The target is a cold-shock protein from Hyphomicrobiales: MCKGTVKHYDGRKGVGIVIPDNGGKDLIIDIKALDRAGLGSPAIGQTLEFDVETDRHGREFAVSLRLT

The starting antibody Fv, numbered sequentially along each chain, was: VH: EVQLVESGPALVKPTQTLTLTCSFSGFSLSTSGLDVSWIRQPPGKALEWLALIDLDDGSNYITYSSSLKTRLTISKDTSKSQVVLTMTNMDPVDTATYYCAREDRRMTLFGGVFDLWGRGTLVTVSS VL: QPVLTQPPSASGTPGQRVTISCSGSSSLFKNAEVSWYQQVPGTAPKLLIYGNSDRASGVPDRFSGSKSATSASLAISGLQSEDEADYYCAALANLDSNEVVFGGGTKLTVL

Folding the sequences together gives this model.
């Protein structure tokens, strides 16, 4: 269970970046995760709780998104 | 057949404005997520990205190279299947082959990938 | 503006495996999507690899791509004479940008 802050979100691409509170690497947030959580486009500076998943390329995603 | 074709002057004098047209054909604009970029290549040198415009209906999303943005204007007329680039105050260092290229944003998460290129048009800037 | 650094040249003999590197800072490559283009002299660039390791349509599987935290690599196995070309890597300057940065290019010679 991780928390973080939205750094950027591009609604045209359906992707963005979340900065984790624990000081780890920036995470990718995408429209699939937002839709599964029933959330709209996040605002810059919005805080979220999430789990971290890694894809086959080693990129890390914020998933199972929850409002804090 | 799917293609992009660049057109414009082969020779431009210093200080003049360059106007280039990218004519595209053979792909449907009913599928959203297509962009066109302009990219140039000075003779014997690397590729340099210049500008992007989306091809989505009812949209006009534009991005310019940060170093050249004061000199560039990009526009489109999707009814004519054209994208137009203007570049002001041309200088001999702007001599290059100019390409238009298509991006399909669905290919990657963040974009920036050009799956279709025009043949290019050489523009020489000389007195 | 971030810089993608490639060796200016590479060479190999037919049938060999050659790799071409593309280096950038860890902030550029952290979550980057690297693409690779082949340019035969006198022609337009052609997409080979996108998304770090996915081959474009019609590209033979002897071309492959990989990426680490600070570098990307294009590998060509079973080198053929028609592979002699310039090769460019590319990535977005920042993930919140549409600005694309190209590497300086690598001239591959098949001996």
């Amino acid at each position: 269970m991780c928390k973080g802050t939205v750094k950027h979100y591009d609604g045209r691409k359906g992707v963005g970046i979340v900065i984790p509170d624990n000081g780890g690497k920036d995470l990718i947030i995408d429209i699939k995760a937002l839709d599964r959580a029933g959330l709209g486009s996040p605002a810059i500076g919005q805080t979220l709780e999430f789990d971290v998943e890694t894809d086959r390329h080693g990129r890390e995603f914020a998933v199972s998104l929850r409002l804090t | 057949e799917v293609q992009l074709v660049e057109s414009g002057p082969a020779l431009v004098k210093p200080t003049q404005t360059l106007t280039l047209t990218c004519s595209f054909s053979g792909f449907s604009l009913s599928t959203s997520g297509l962009d066109v970029s302009w990219i140039r290549q000075p003779p014997g040198k690397a590729l340099e990205w210049l500008a992007l415009i989306d091809l989505d209906d009812g949209s006009n999303y534009i991005t310019y190279s940060s170093s050249l943005k004061t000199r560039l204007t990009i526009s489109k007329d999707t009814s004519k299947s054209q994208v137009v680039l203007t570049m002001t105050n041309m200088d001999p260092v702007d001599t290059a082959t100019y390409y238009c290229a298509r991006e399909d944003r669905r290919m990657t998460l963040f974009g920036g990938v050009f799956d279709l290129w025009g043949r290019g048009t050489l523009v020489t800037v000389s007195s | 503006q971030p810089v993608l650094t490639q060796p200016p040249s590479a060479s190999g003999t037919p049938g060999q495996r050659v790799t071409i590197s593309c280096s950038g800072s860890s902030s550029l490559f952290k979550n980057a999507e690297v693409s690779w283009y082949q340019q035969v002299p006198g022609t337009a660039p052609k997409l080979l690899i996108y998304g770090n390791s996915d081959r474009a349509s019609g590209v033979p599987d002897r071309f492959s791509g990989s990426k680490s935290a600070t570098s990307a690599s294009l590998a060509i196995s079973g080198l053929q004479s028609e592979d002699e070309a310039d090769y460019y890597c590319a990535a977005l300057a920042n993930l919140d940008s549409n600005e694309v940065v190209f590497g300086g290019g690598t001239k591959l010679t098949v001996l």

All structures and binding changes described here are computational predictions, not experimental observations.

With heavy D35Y included, the binder was predicted to fall far short of the reference, the best design so far, which here was the starting one. Heavy Asp35, in CDR-H1, had formed a salt bridge with the target's Arg12. The tyrosine variant could not be placed reliably on the target, so the cause is uncertain, but lost charge and added bulk may both have contributed.

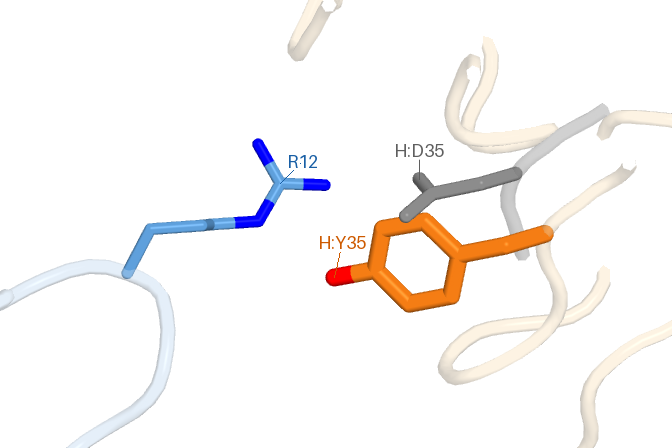
Heavy D35Y is shown with the target's Arg12, with the old side chain in gray, the new one in orange and target residues in blue. Dashes in these pictures mark polar contacts in a single prediction; some don't hold up in repeat predictions, and the text doesn't count them.

Heavy Y61N was flagged as probably binding more loosely than the reference. In CDR-H2, both the old tyrosine and the new asparagine rested against the target's Arg12, and light Asn52 and Ser53 gained contacts with the target's His57. An aromatic ring offers arginine a broad face that a small amide cannot, which may explain the loss.

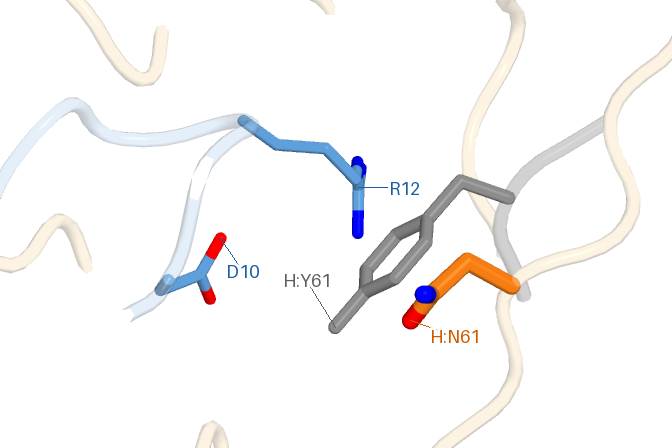
Heavy Y61N is shown with the target's Asp10 and Arg12.

With light L28N in place, predicted binding was stronger, and this variant became the reference. Light Leu28, in CDR-L1, had made no consistent contact with the target. The asparagine just grazed the target's Asp26, while light Asn52 settled against the target's His57. A polar residue may suit this charged edge better, although such modest contacts explain little.

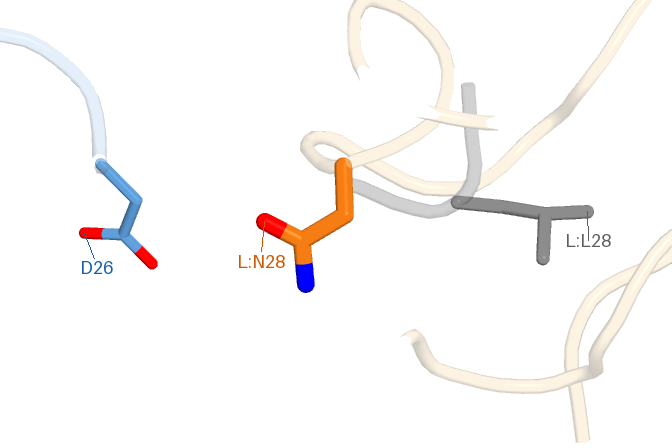
Light L28N is shown with the target's Asp26.

As for light L95P, the binder ended up binding worse in the model. Leucine and proline at this CDR-L3 position both lay against the target's Ile17, so the contacts alone did not account for the result. Proline is shorter and constrains the backbone, and may have fitted this hydrophobic spot less well.

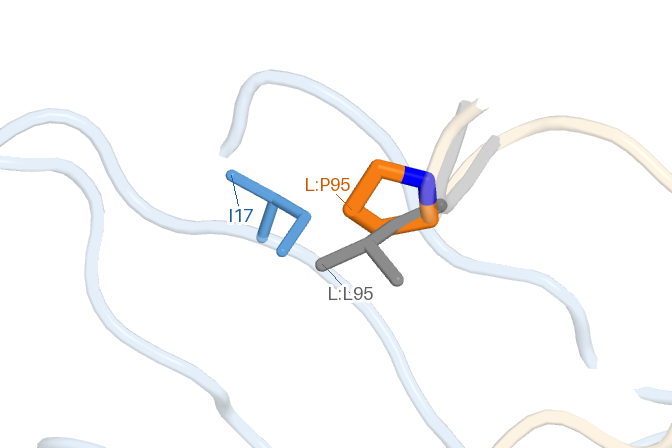
Light L95P is shown with the target's Ile17.

The light S53T variant was predicted to bind about as tightly as the reference and was not kept. Light Ser53, in CDR-L2, had only brushed the target's Arg56 and His57. Threonine sat more firmly against that histidine, but light Asn52 lost its contact there, so one contact apparently replaced another.

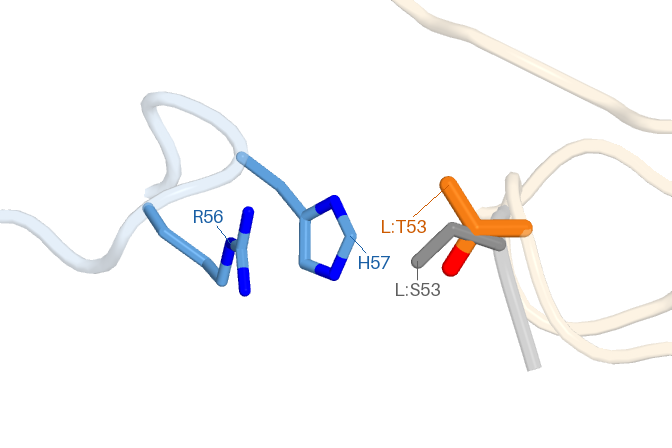
Light S53T is shown with the target's Arg56 and His57.

Predicted affinity after heavy R105W was reduced. Heavy Arg105, in CDR-H3, had lain against the target's Arg12 despite their like charges. Tryptophan removed that pairing and touched both Arg12 and Lys13 of the target. Heavy Leu109 also reached the target's Val15, and light Asp96 formed a salt bridge with its Lys7. These apparent gains left the decline unexplained.

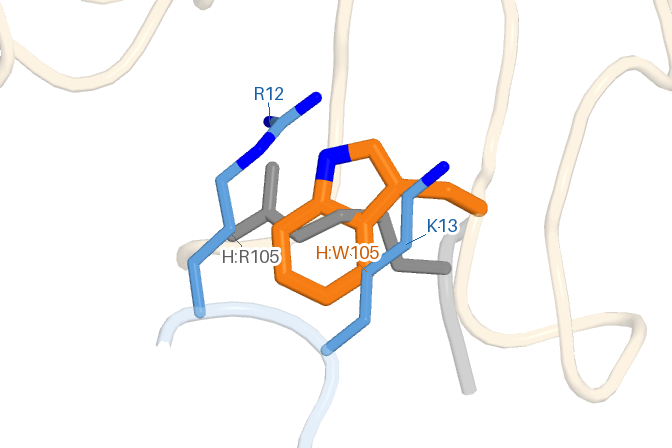
Heavy R105W is shown with the target's Arg12 and Lys13.

Provided it carried light S53D, the binder was expected to outbind the reference, and the change was kept alongside light L28N. Where serine had barely reached the target's Arg56 and His57, aspartate formed a salt bridge with the arginine. Since neutral threonine had made no difference, the negative charge was the likely source of the gain in this background.

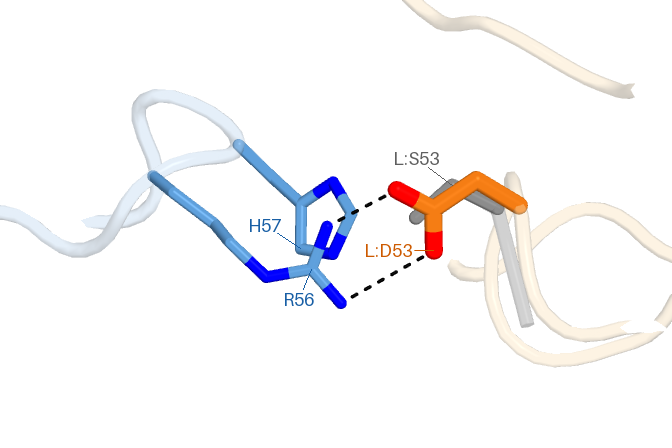
Light S53D is shown with the target's Arg56 and His57.

Light E33N was marked as likely to bind far more loosely than the reference. Light Glu33, in CDR-L1, had formed a salt bridge with the target's Arg59. Asparagine is shorter and uncharged, and the model found no dependable binding arrangement for the variant. This suggested that the charge pair helped anchor the complex.

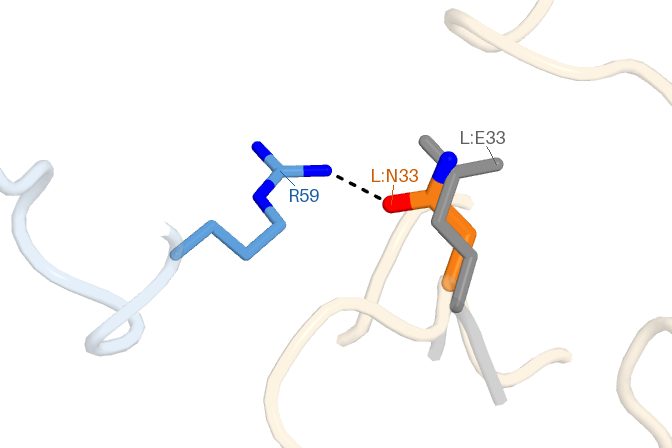
Light E33N is shown with the target's Arg59.

With light D96G present, modelled binding was far weaker than for the reference. Light Asp96, in CDR-L3, had leaned against the target's His8, whereas glycine made a backbone hydrogen bond to it. That bond apparently could not make up for the missing side chain, and glycine may also have loosened the loop.

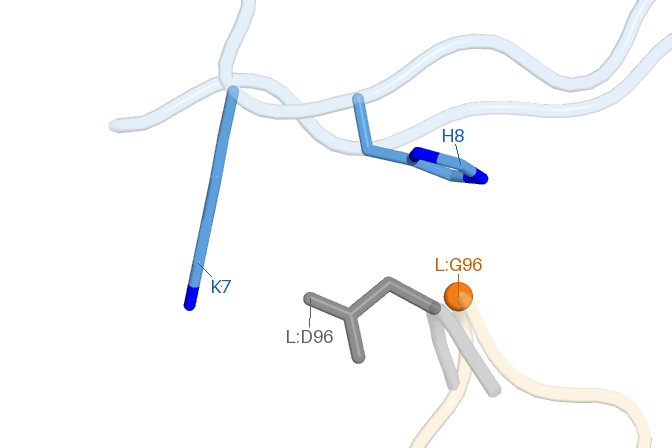
Light D96G is shown with the target's Lys7 and His8.

In the case of heavy F110Q, the binder came out binding far worse in the prediction. Heavy Phe110, in CDR-H3, had covered the target's Val15, Ile17 and Ile28, while making a backbone hydrogen bond to its Lys13. No trustworthy complex emerged with glutamine. A polar amide is presumably a poor substitute for an aromatic ring on this hydrophobic strand surface.

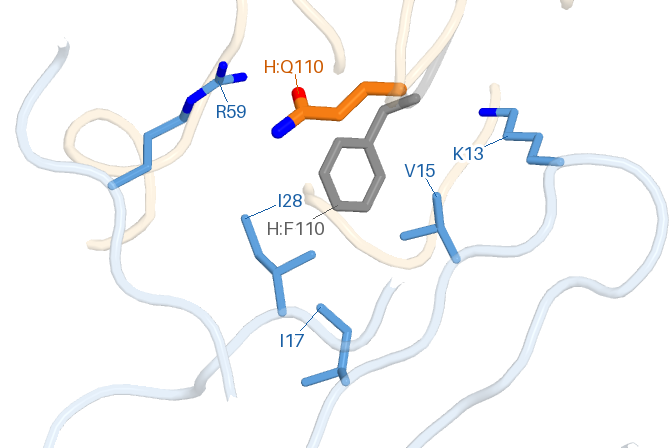
Heavy F110Q is shown with the target's Lys13, Val15, Ile17, Ile28 and Arg59.

The heavy L109F variant was computed to bind less tightly than the reference. Heavy Leu109, in CDR-H3, had rested on the target's Phe61. Phenylalanine kept that contact and extended to the target's Val15, Asp30 and Arg59, and light Asp53 gained contact with its His57. However, heavy Phe110 and light Leu95 both lost the target's Ile17. The larger ring seemed to win its own contacts by displacing more valuable ones.

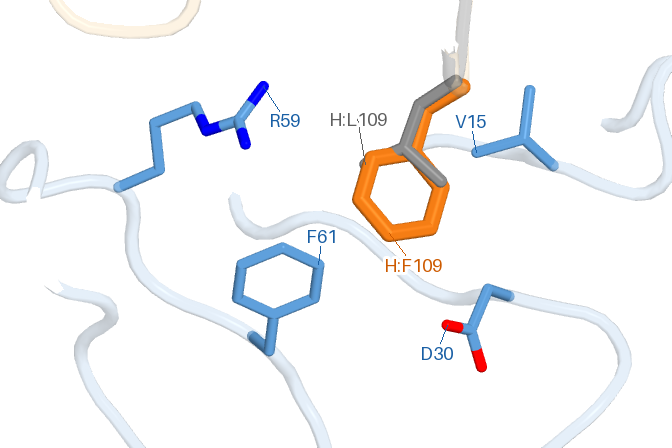
Heavy L109F is shown with the target's Val15, Asp30, Arg59 and Phe61.

Computed affinity after light K30N was improved, and this variant became the reference. Light Lys30, in CDR-L1, had by now formed a salt bridge with the target's Glu60. Asparagine gave this up for a hydrogen bond to the backbone of the target's Gly58. Light Asn28 and Asn31 gained hydrogen bonds to the target backbone at Asp26 and Glu60, respectively, and light Asp53 met the target's His57. The shorter side chain probably let the loop seat more closely, which outweighed the lost salt bridge.

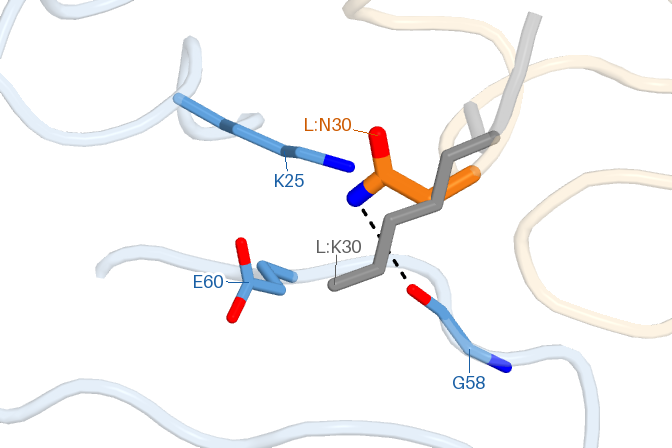
Light K30N is shown with the target's Lys25, Gly58 and Glu60.

With light D96G introduced into this new background, the binder was predicted to underperform the reference. Here light Asp96 both touched the target's His8 and formed a salt bridge with its Lys7, while glycine only skimmed its His8 and Ile17. The penalty was smaller than before even though a salt bridge was lost, a difference the contacts did not explain.

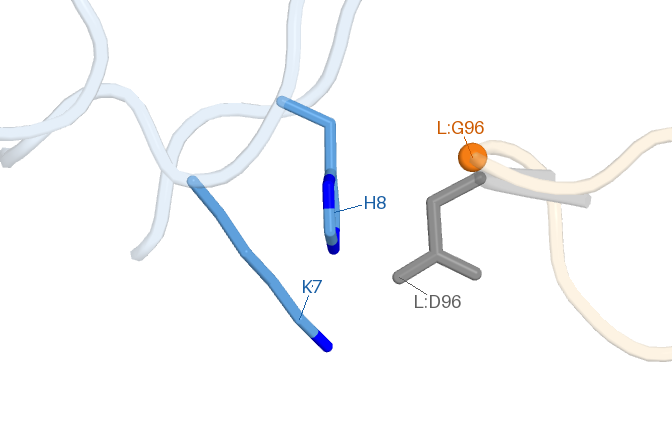
Light D96G is shown with the target's Lys7 and His8.

Light N31W was flagged as probably far weaker in binding than the reference. Light Asn31, in CDR-L1, had hydrogen bonded to the target backbone at Asp26 and Glu60 and touched the target's Ile28. Tryptophan instead lay against the target's Asp26 and Arg59. Light Ser27 also lost its backbone hydrogen bond to the target's Lys25, and light Asn28 lost its bonds to the target's Asp26. The bulky ring appeared to disrupt the loop's hydrogen bond network.

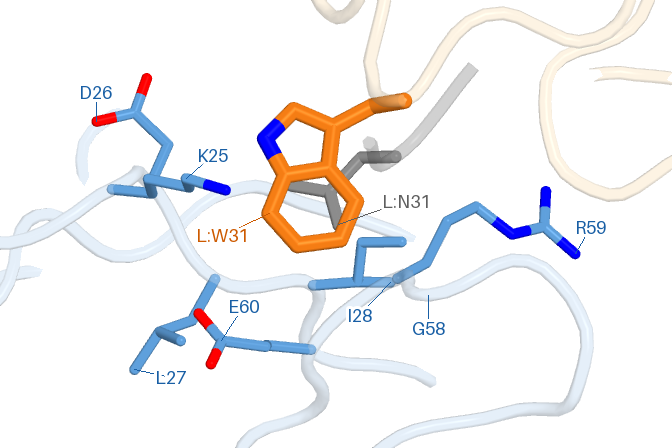
Light N31W is shown with the target's Lys25, Asp26, Leu27, Ile28, Gly58, Arg59 and Glu60.

With light D53S in place, predicted binding was about the same, and the reference was retained. Light Asp53 had formed a salt bridge with the target's Arg56 and touched its His57. The restored serine hydrogen bonded to that histidine, while light Asp96 lost its salt bridge with the target's Lys7. Aspartate's earlier advantage thus seemed to depend on context, perhaps mattering less once light K30N had strengthened the CDR-L1 contacts.

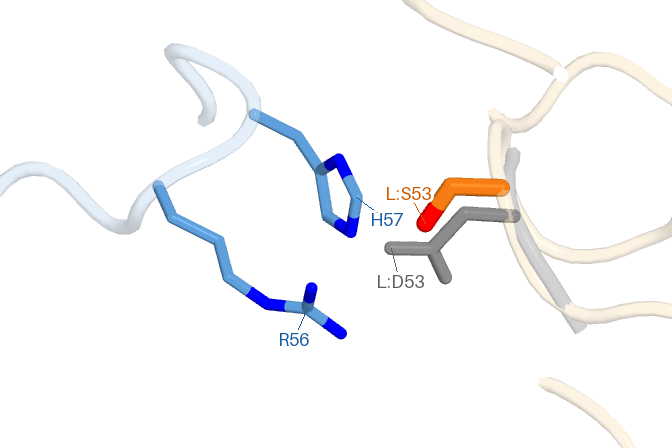
Light D53S is shown with the target's Arg56 and His57.

The best design combined light L28N, S53D and K30N. It was predicted to bind far better than the starting design, with a confidently modelled interface, and its sequence was: VH: EVQLVESGPALVKPTQTLTLTCSFSGFSLSTSGLDVSWIRQPPGKALEWLALIDLDDGSNYITYSSSLKTRLTISKDTSKSQVVLTMTNMDPVDTATYYCAREDRRMTLFGGVFDLWGRGTLVTVSS VL: QPVLTQPPSASGTPGQRVTISCSGSSSNFNNAEVSWYQQVPGTAPKLLIYGNDDRASGVPDRFSGSKSATSASLAISGLQSEDEADYYCAALANLDSNEVVFGGGTKLTVL

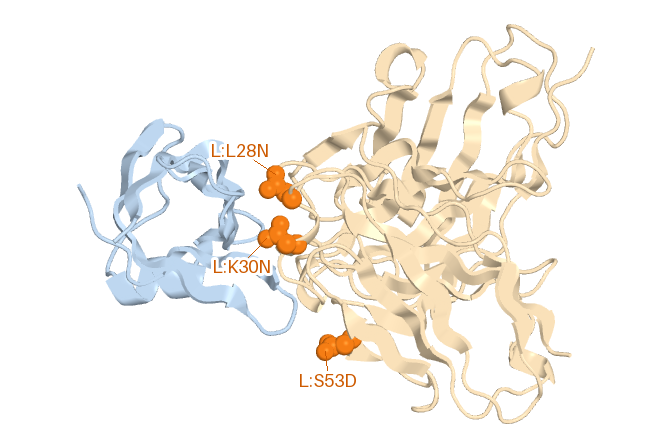
The final complex is shown with the target in pale blue, the binder in pale orange and the side chains that differ from the start as orange spheres.

For this target, the predictions favor a hydrophobic center with polar and acidic residues around it. The center calls for an aromatic ring at heavy 110 over the target's Val15, Ile17 and Ile28, flanked by leucines at heavy 109 and light 95. Compact asparagines at light 28, 30 and 31 suit the target backbone at Asp26, Gly58 and Glu60.

Acidic side chains are favored at light 33, facing the target's Arg59, and at light 96, beside its Lys7 and His8. Aspartate at light 53 suits the target's Arg56 but is less essential. Around the target's Arg12, the predictions support keeping heavy Tyr61, Arg105 and Asp35, although in the final model its salt bridges came from heavy Asp54 and Asp56. They disfavor extra bulk at heavy 35, 105 and 109 or light 31, a polar amide at heavy 110, and proline at light 95 or glycine at light 96.